# Reshaping a minibinder against acireductone dioxygenase

Let's begin with an arginine. It sits on a strand of our target, a eukaryotic Fe(2+)-requiring acireductone dioxygenase, and carries a positive charge in the middle of a run of hydrophobic residues.

Here is the target: MYISLDKEQIKIFFEEHLHLDDEIRYILDGSGYFDVRDKEDKWIRMYMEKGDMITLPAGIYHRFTLDENNYVKAMRLFVGEPVWTPYNRPADQFEARQKYVHSLAQTA

And here is our starting minibinder, 93 residues long: SDEERMEKILERLKKLGKENGIEVKIDLNASKEELAKSFREVRDQIAKKVKEGKLSKSVTMFLLAYLAILAVHYVPDYDFKFNIGGYTVEIER

Predicted structure:
Amino acid sequence: MYISLDKEQIKIFFEEHLHLDDEIRYILDGSGYFDVRDKEDKWIRMYMEKGDMITLPAGIYHRFTLDENNYVKAMRLFVGEPVWTPYNRPADQFEARQKYVHSLAQTA
Amino acid sequence: SDEERMEKILERLKKLGKENGIEVKIDLNASKEELAKSFREVRDQIAKKVKEGKLSKSVTMFLLAYLAILAVHYVPDYDFKFNIGGYTVEIER
């Protein structure tokens, strides 16, 4: 599936989803919000701006949206072919999700 | 500043590289061509360690991330698709 860096891509990013592999995001320019679910399934909103880096483990539910400046340029490091694949929630059937949830119990 | 940010990224790359037997020889004041050569030399060391099974997944991801950040900043004209051990770097806008 081809992923475009336009308004349609931004809508796809904001649908709560997970990926099956780890990825790293780094903000090259601009800004935006990364929302991730904590251990109690509550949103944590992280404001990300130029120079910020975030690791998104396989199986973590998250979403992304722009702030009022409506601009971001980001780098993504991931595993596999240049195909970005979101699995919209609910997606609890994936082994990656189950392993991620298990890892959270071990750090409690 | 951008320069301070890049110097911190290089410091992290050097530290993580040293911990994993990778020699990072990068002069941020060198020409674009010398920088590109330096980035490729570090990339090749990372690839060798990955092929030998001597780097963990997370170490590989951070090494490639730090290197890609520097490359995009200093030599944006060059093709920086990294395909090492199944890892890919992509720029989104």

Every structure and every effect on binding that we discuss is computed, not measured.

That arginine is the target's R76. The binder's C-terminal strand pairs with the strand that holds it, while binder helix 3 covers a neighbouring hydrophobic surface and helix 1 reaches the target's K50. Each design makes one mutation in the baseline, the best binder so far, and the mutation is carried forward only if the design ranks higher.

## D to V at position 2

We start in helix 1, where the binder's D2 forms a salt bridge with the target's K50. Valine here is predicted to impair binding. The design has no reliable placement on the target, plausibly because an uncharged side chain cannot keep that bridge. We retain D2.

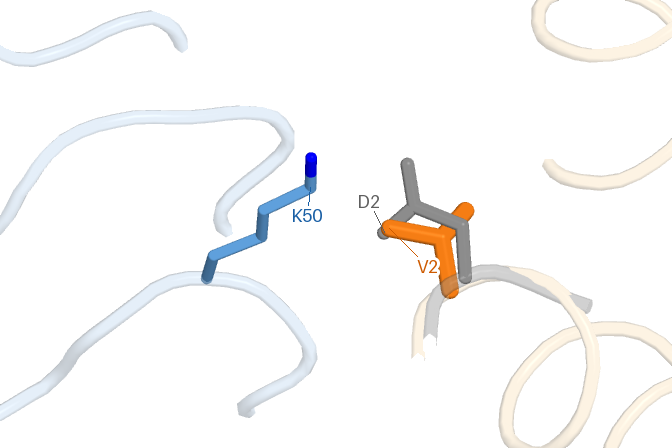
D to V at position 2, overlaid on the earlier pose, with the old side chain gray, the new one orange and target K50 blue. Dashes in these pictures mark polar contacts in a single prediction; the text counts only contacts that most of the models share.

## A to S at position 68

In helix 3, A68 rests against the target's M75, and serine adds a hydroxyl. The mutation is predicted to be neutral. Serine still meets M75, suggesting room for a small polar group, and some contacts shift along the binder's strand without net benefit.

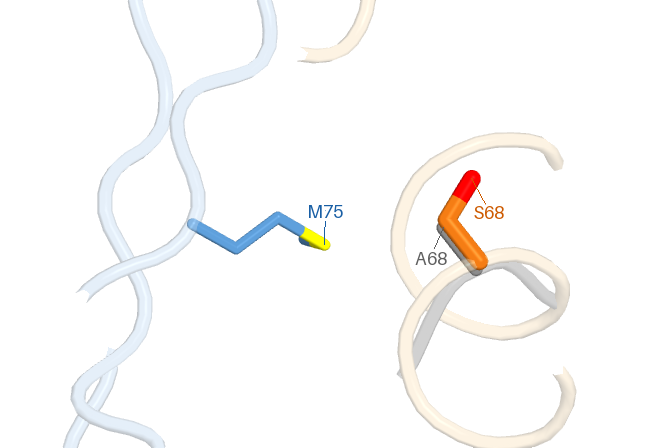
A to S at position 68, beside target M75.

## A to R at position 65

One turn away, A65 only grazes the target's I24, M75 and L77. What happens with arginine? Predicted affinity decreases sharply, and no dependable pose emerges. A long, charged side chain probably finds neither space nor a partner against this hydrophobic surface, so alanine stays.

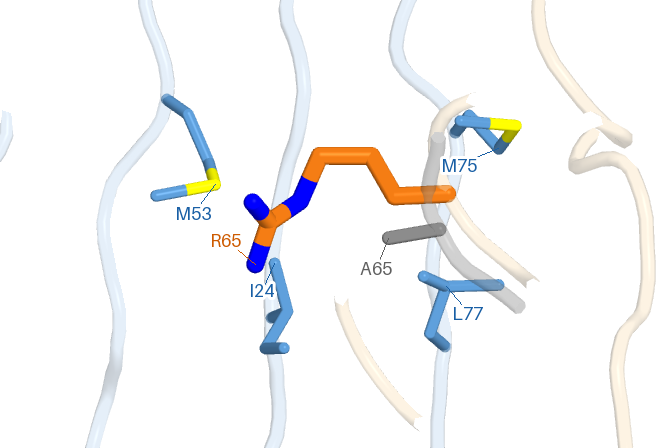
A to R at position 65, among target I24, M53, M75 and L77.

## K to R at position 57

Also in helix 3, K57 leans on the target's V79, and arginine preserves its charge. This design ranks about level with the baseline. R57 trades the V79 contact for a salt bridge with target D21, while the binder's strand loses some packing. Those changes may offset each other.

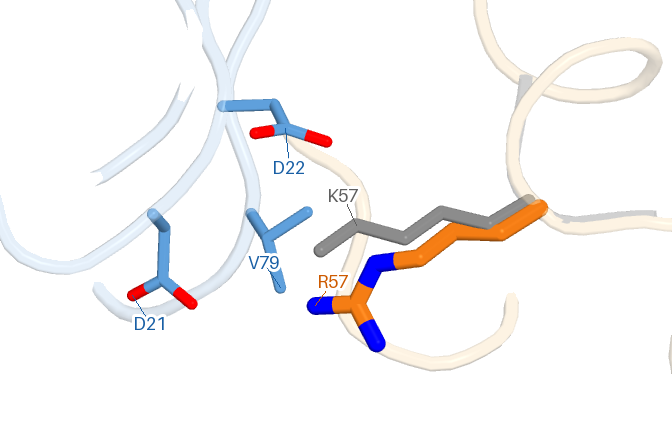
K to R at position 57, with target D21, D22 and V79.

## R to K at position 5

Now take the reverse swap in helix 1, where R5 lies against the target's K50 and G51, despite sharing a charge with K50. The lysine design is expected to be a weaker binder, and its position on the target is uncertain. Perhaps arginine's broad, flat tip provides packing that lysine cannot. We keep R5.

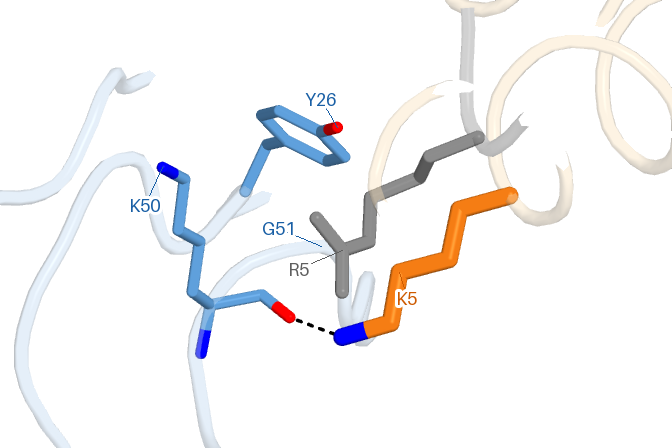
R to K at position 5, near target Y26, K50 and G51.

## V to L at position 89

On the binder's strand, V89 contacts the target's M75 and L77. With leucine, one carbon larger, predicted affinity is essentially unchanged. L89 keeps M75, but both it and the binder's M61 lose touch with L77. The extra bulk seems tolerated without improving the fit.

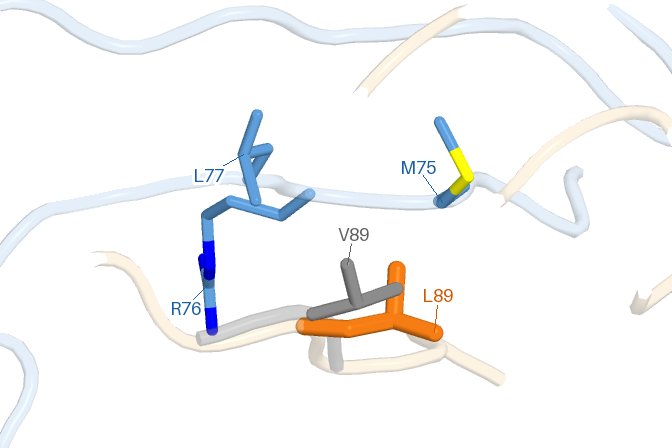
V to L at position 89, alongside target M75, R76 and L77.

## A to G at position 68

We return to A68 and remove the methyl group that meets the target's M75. The design ranks about the same as the baseline. Glycine only brushes M75, so, taken together with serine, it suggests that this small contact contributes little.

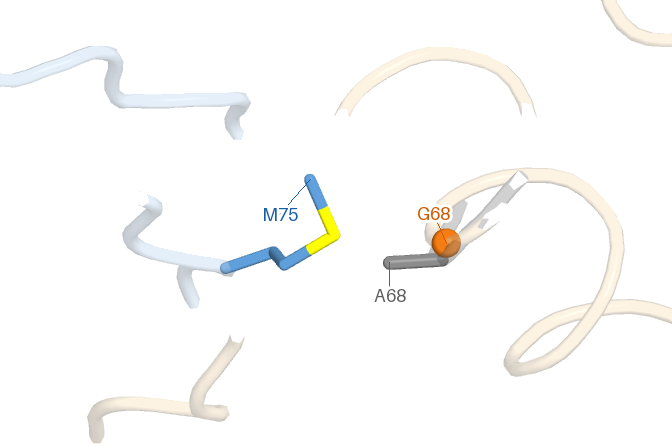
A to G at position 68, next to target M75.

## L to Y at position 64

L64, in helix 3, makes only glancing contact with the target's L77. Putting a tyrosine here is predicted to be neutral. The ring engages L77 just as lightly, so its added surface apparently goes unused.

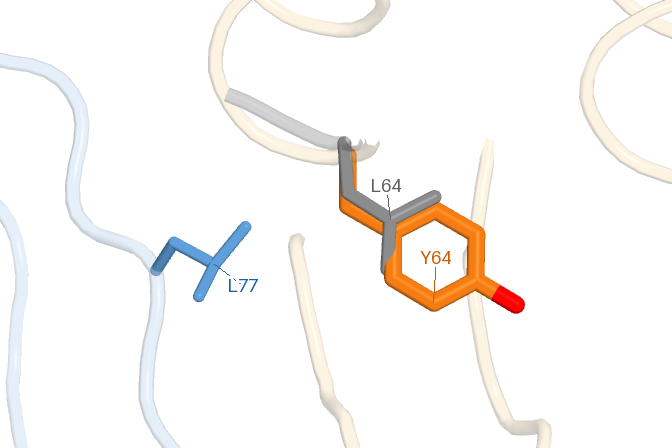
L to Y at position 64, with target L77.

## V to T at position 59

V59, on the same helix, has no consistent contact with the target. Threonine exchanges one of its methyl groups for a hydroxyl, and predicted affinity holds steady. T59 also stays clear of the target, which probably explains the tolerance. Elsewhere, binder E92 picks up a contact with target I3.

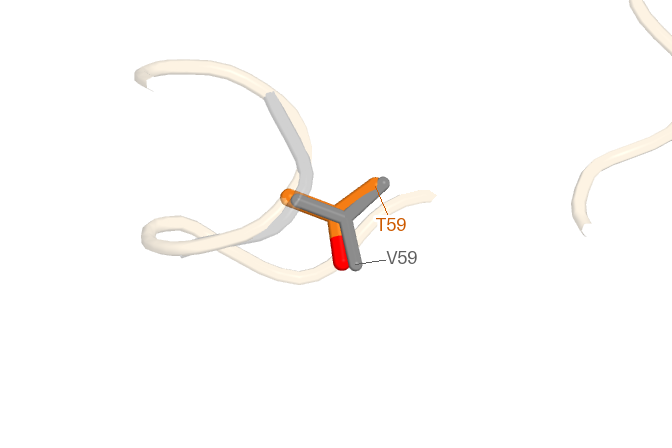
V to T at position 59, with no target residue close enough to draw.

## M to I at position 61

M61 reaches from helix 3 to the target's D22, E23, I24 and L77. Isoleucine, similarly hydrophobic but branched near the backbone, is predicted to be deleterious. We get no trustworthy pose, but a reasonable inference is that this spot needs methionine's length and flexibility. M61 stays.

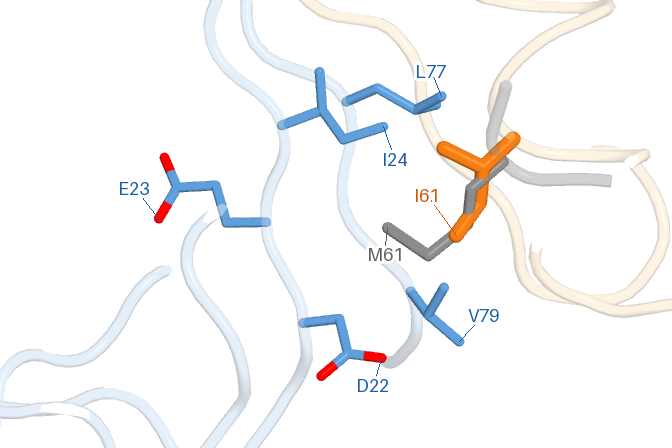
M to I at position 61, among target D22, E23, I24, L77 and V79.

## V to G at position 89

Back on the strand, glycine removes the side chain with which V89 meets the target's M75 and L77. The design ranks lower and has no well-defined placement. Since leucine is tolerated, the likely problem is lost hydrophobic packing, perhaps along with a floppier strand. Our baseline is still the starting design.

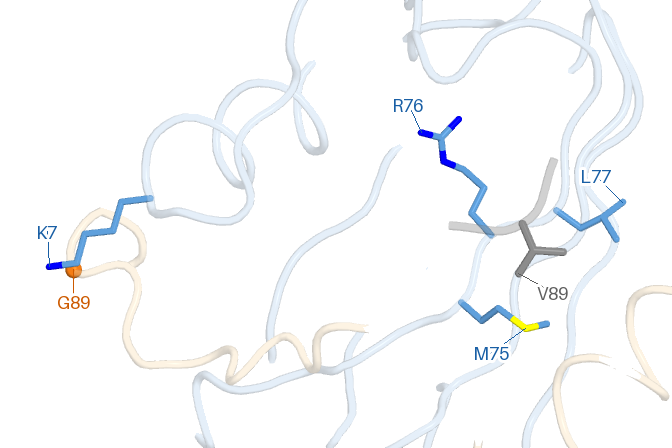
V to G at position 89, overlaid on the earlier pose, with target K7, M75, R76 and L77.

## R to Q at position 93

The binder's terminal residue, R93, lies against the target's Y71. Glutamine is shorter and uncharged, and the mutation is predicted to improve binding.

Q93 now contacts target Y2 and K73, and its backbone hydrogen-bonds to those of I3 and L5. Binder I91 gains a backbone bond to target M1, binder E90 also touches M1, and binder L64 settles against target L77. The binder's strand thus pairs with the target's N-terminal segment as well as the R76 strand, which probably accounts for the gain. This design becomes the baseline.

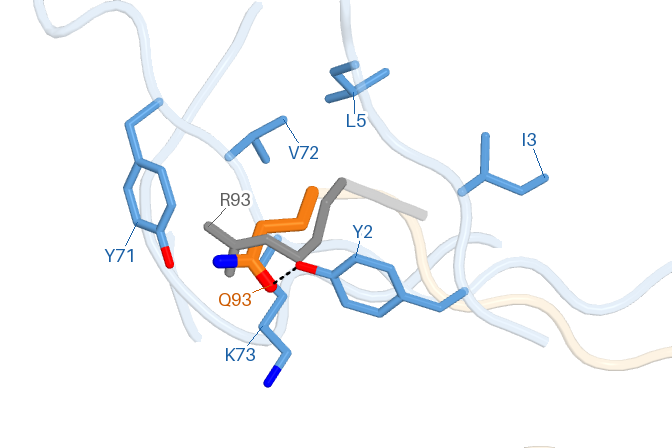
R to Q at position 93, with target Y2, I3, L5, Y71 and K73.

## I to V at position 91

In this baseline, I91 pairs with the backbone of target M1 and I3, and nestles among Y2, L28, K73 and M75. Trimming it to valine is predicted to be neutral. Its M75 contact goes, as does that between binder L64 and target L77, but the backbone bonds and remaining packing appear sufficient. We keep isoleucine.

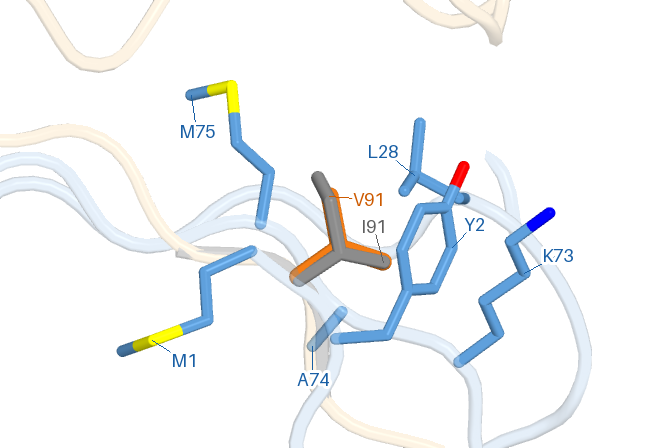
I to V at position 91, among target M1, Y2, L28, K73 and M75.

## F to Y at position 62

F62, in helix 3, covers the target's I24 and M53. Tyrosine adds a hydroxyl to the ring, and the design ranks alongside the baseline. Y62 keeps both contacts and forms a hydrogen bond to target T55. That bond may merely repay the cost of taking the hydroxyl out of water.

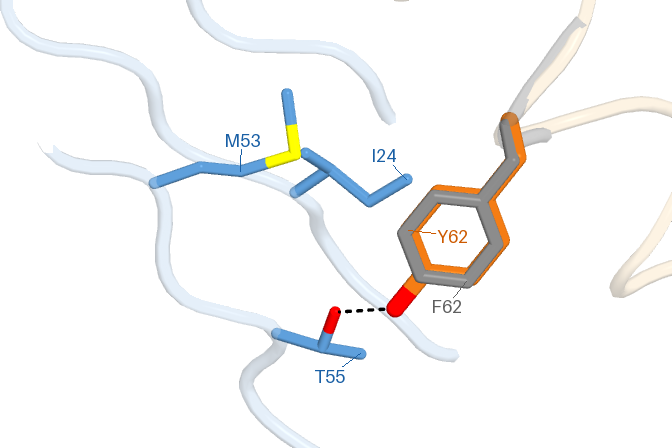
F to Y at position 62, facing target I24, M53 and T55.

## Q to L at position 93

Recall that Q93 touches the target's Y2 and K73 and pairs with the backbone of I3 and L5. With leucine in its place, predicted affinity decreases. Of those contacts only K73 survives, and binder E90 loses target M1 and I3. Weaker engagement of the target's N-terminal segment is the likely cause, despite a new salt bridge from binder K57 to target D22. Glutamine stays.

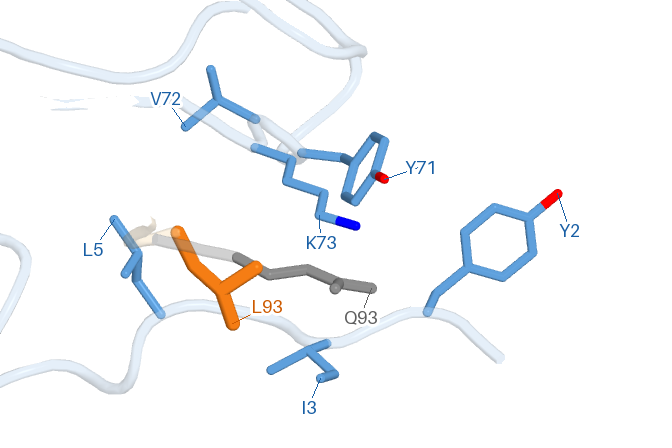
Q to L at position 93, near target Y2, I3, L5 and K73.

## Q to V at position 93

Now valine replaces that same glutamine, facing target Y2, I3, L5 and K73. This mutation is predicted to be neutral. V93 preserves the packing and the backbone bonds, so the amide seems dispensable. Across the residues seen here, the ranking appears to follow backbone pairing, though the contacts don't tell us why glutamine and valine support it better than arginine and leucine. The baseline keeps Q93.

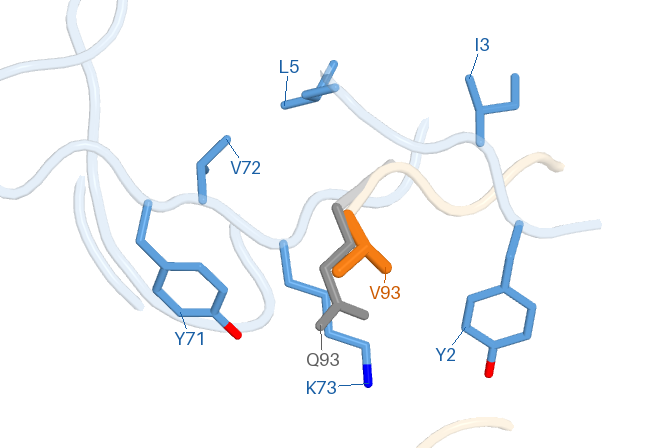
Q to V at position 93, near target Y2, I3, L5 and K73.

## E to P at position 90

In mid-strand, E90 holds the target's R76 through both a backbone hydrogen bond and a salt bridge, and touches M1, I3 and F78. The proline design is expected to be a much weaker binder, and it cannot be placed with any certainty. Proline lacks a backbone NH, distorts strands and carries no charge. Broken pairing is a likely cause, but we cannot separate it from loss of the salt bridge. E90 remains.

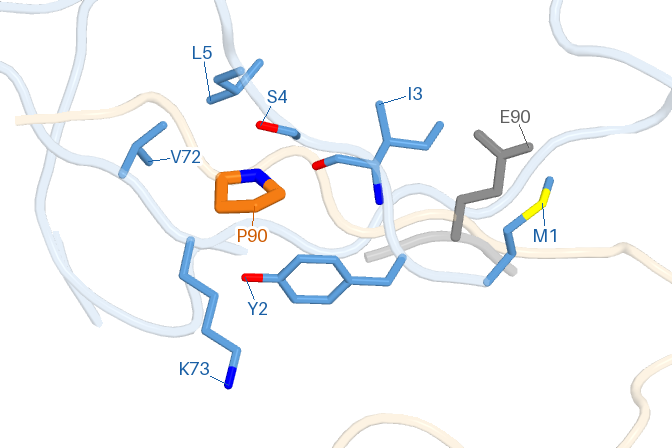
E to P at position 90, overlaid on the earlier pose, with target M1 through L5, V72 and K73.

## E to I at position 92

Further along, E92 forms salt bridges with the target's R25 and R76, lies against L5, F13 and R76, and bonds to the backbone of A74. Isoleucine substitutes a branched hydrocarbon for the acid. The mutation is predicted to be beneficial, and it joins Q93 in the baseline.

The salt bridges vanish, yet I92 keeps the packing and the backbone bond. Binder E90 gains packing against R76, while binder L64 slips from target L77. Presumably the spot beside L5 and F13 suits a nonpolar, strand-favoring residue better than a charge partly shielded from water.

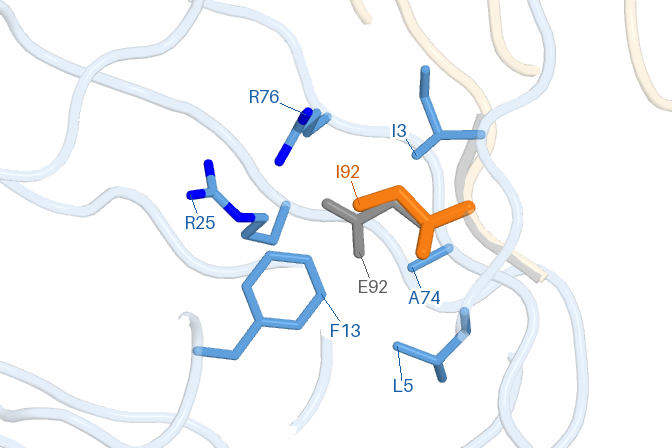
E to I at position 92, with target L5, F13, R25, A74 and R76.

## I to V at position 92

Valine takes one carbon off I92, which sits against the target's L5, F13 and R76 and pairs with A74. Predicted affinity increases, making this our baseline. V92 has the same partners, but helix 3 gains contacts: K57 forms a salt bridge with target D22, M61 reaches target V79, and F62 meets target T55. The smaller side chain may let the binder seat more closely, although the local contacts alone don't explain the gain.

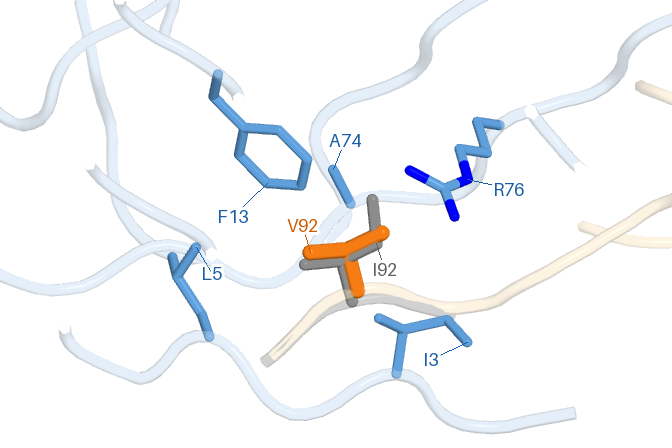
I to V at position 92, with target I3, L5, F13, A74 and R76.

## What this target wants from a binder

The best design overall carries R to Q at position 93 and E to V at position 92, the latter reached by way of isoleucine. It ranks far higher than the start, and its interface is predicted with confidence.

Here is its sequence: SDEERMEKILERLKKLGKENGIEVKIDLNASKEELAKSFREVRDQIAKKVKEGKLSKSVTMFLLAYLAILAVHYVPDYDFKFNIGGYTVEIVQ

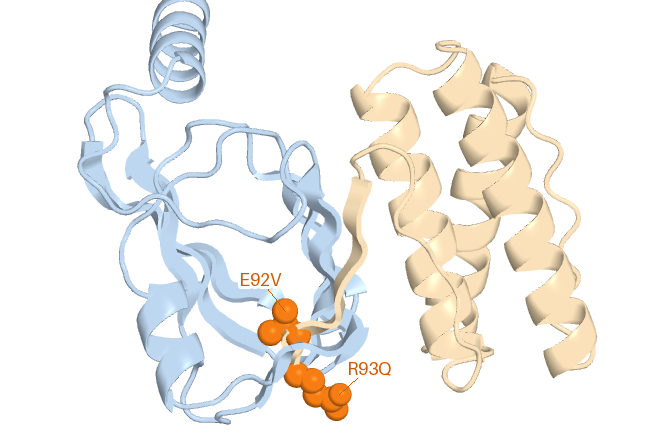
The final complex, with the target pale blue, the binder pale orange and the side chains that differ from the start as orange spheres.

The predictions favor a binder strand that pairs both with the target's A74 to G80 stretch and with its N-terminal segment. Along that strand, they favor valine or leucine at 89, glutamate retained at 90 opposite target R76, and isoleucine or valine at 91. Position 92 does best with a small, branched hydrophobic residue, even at the cost of salt bridges, and 93 with glutamine or valine.

In binder helix 3, they favor a flexible methionine at 61, an aromatic ring retained at 62 and a small residue at 65, while 57, 59, 64 and 68 tolerate the mutations we have seen. In helix 1, they favor keeping D2 and R5 beside target K50.

Finally, the predictions argue against glycine at 89, isoleucine at 61, and leucine or arginine at 93. They argue most strongly against proline at 90, in the middle of the paired strand, and arginine at 65, facing the target's hydrophobic surface.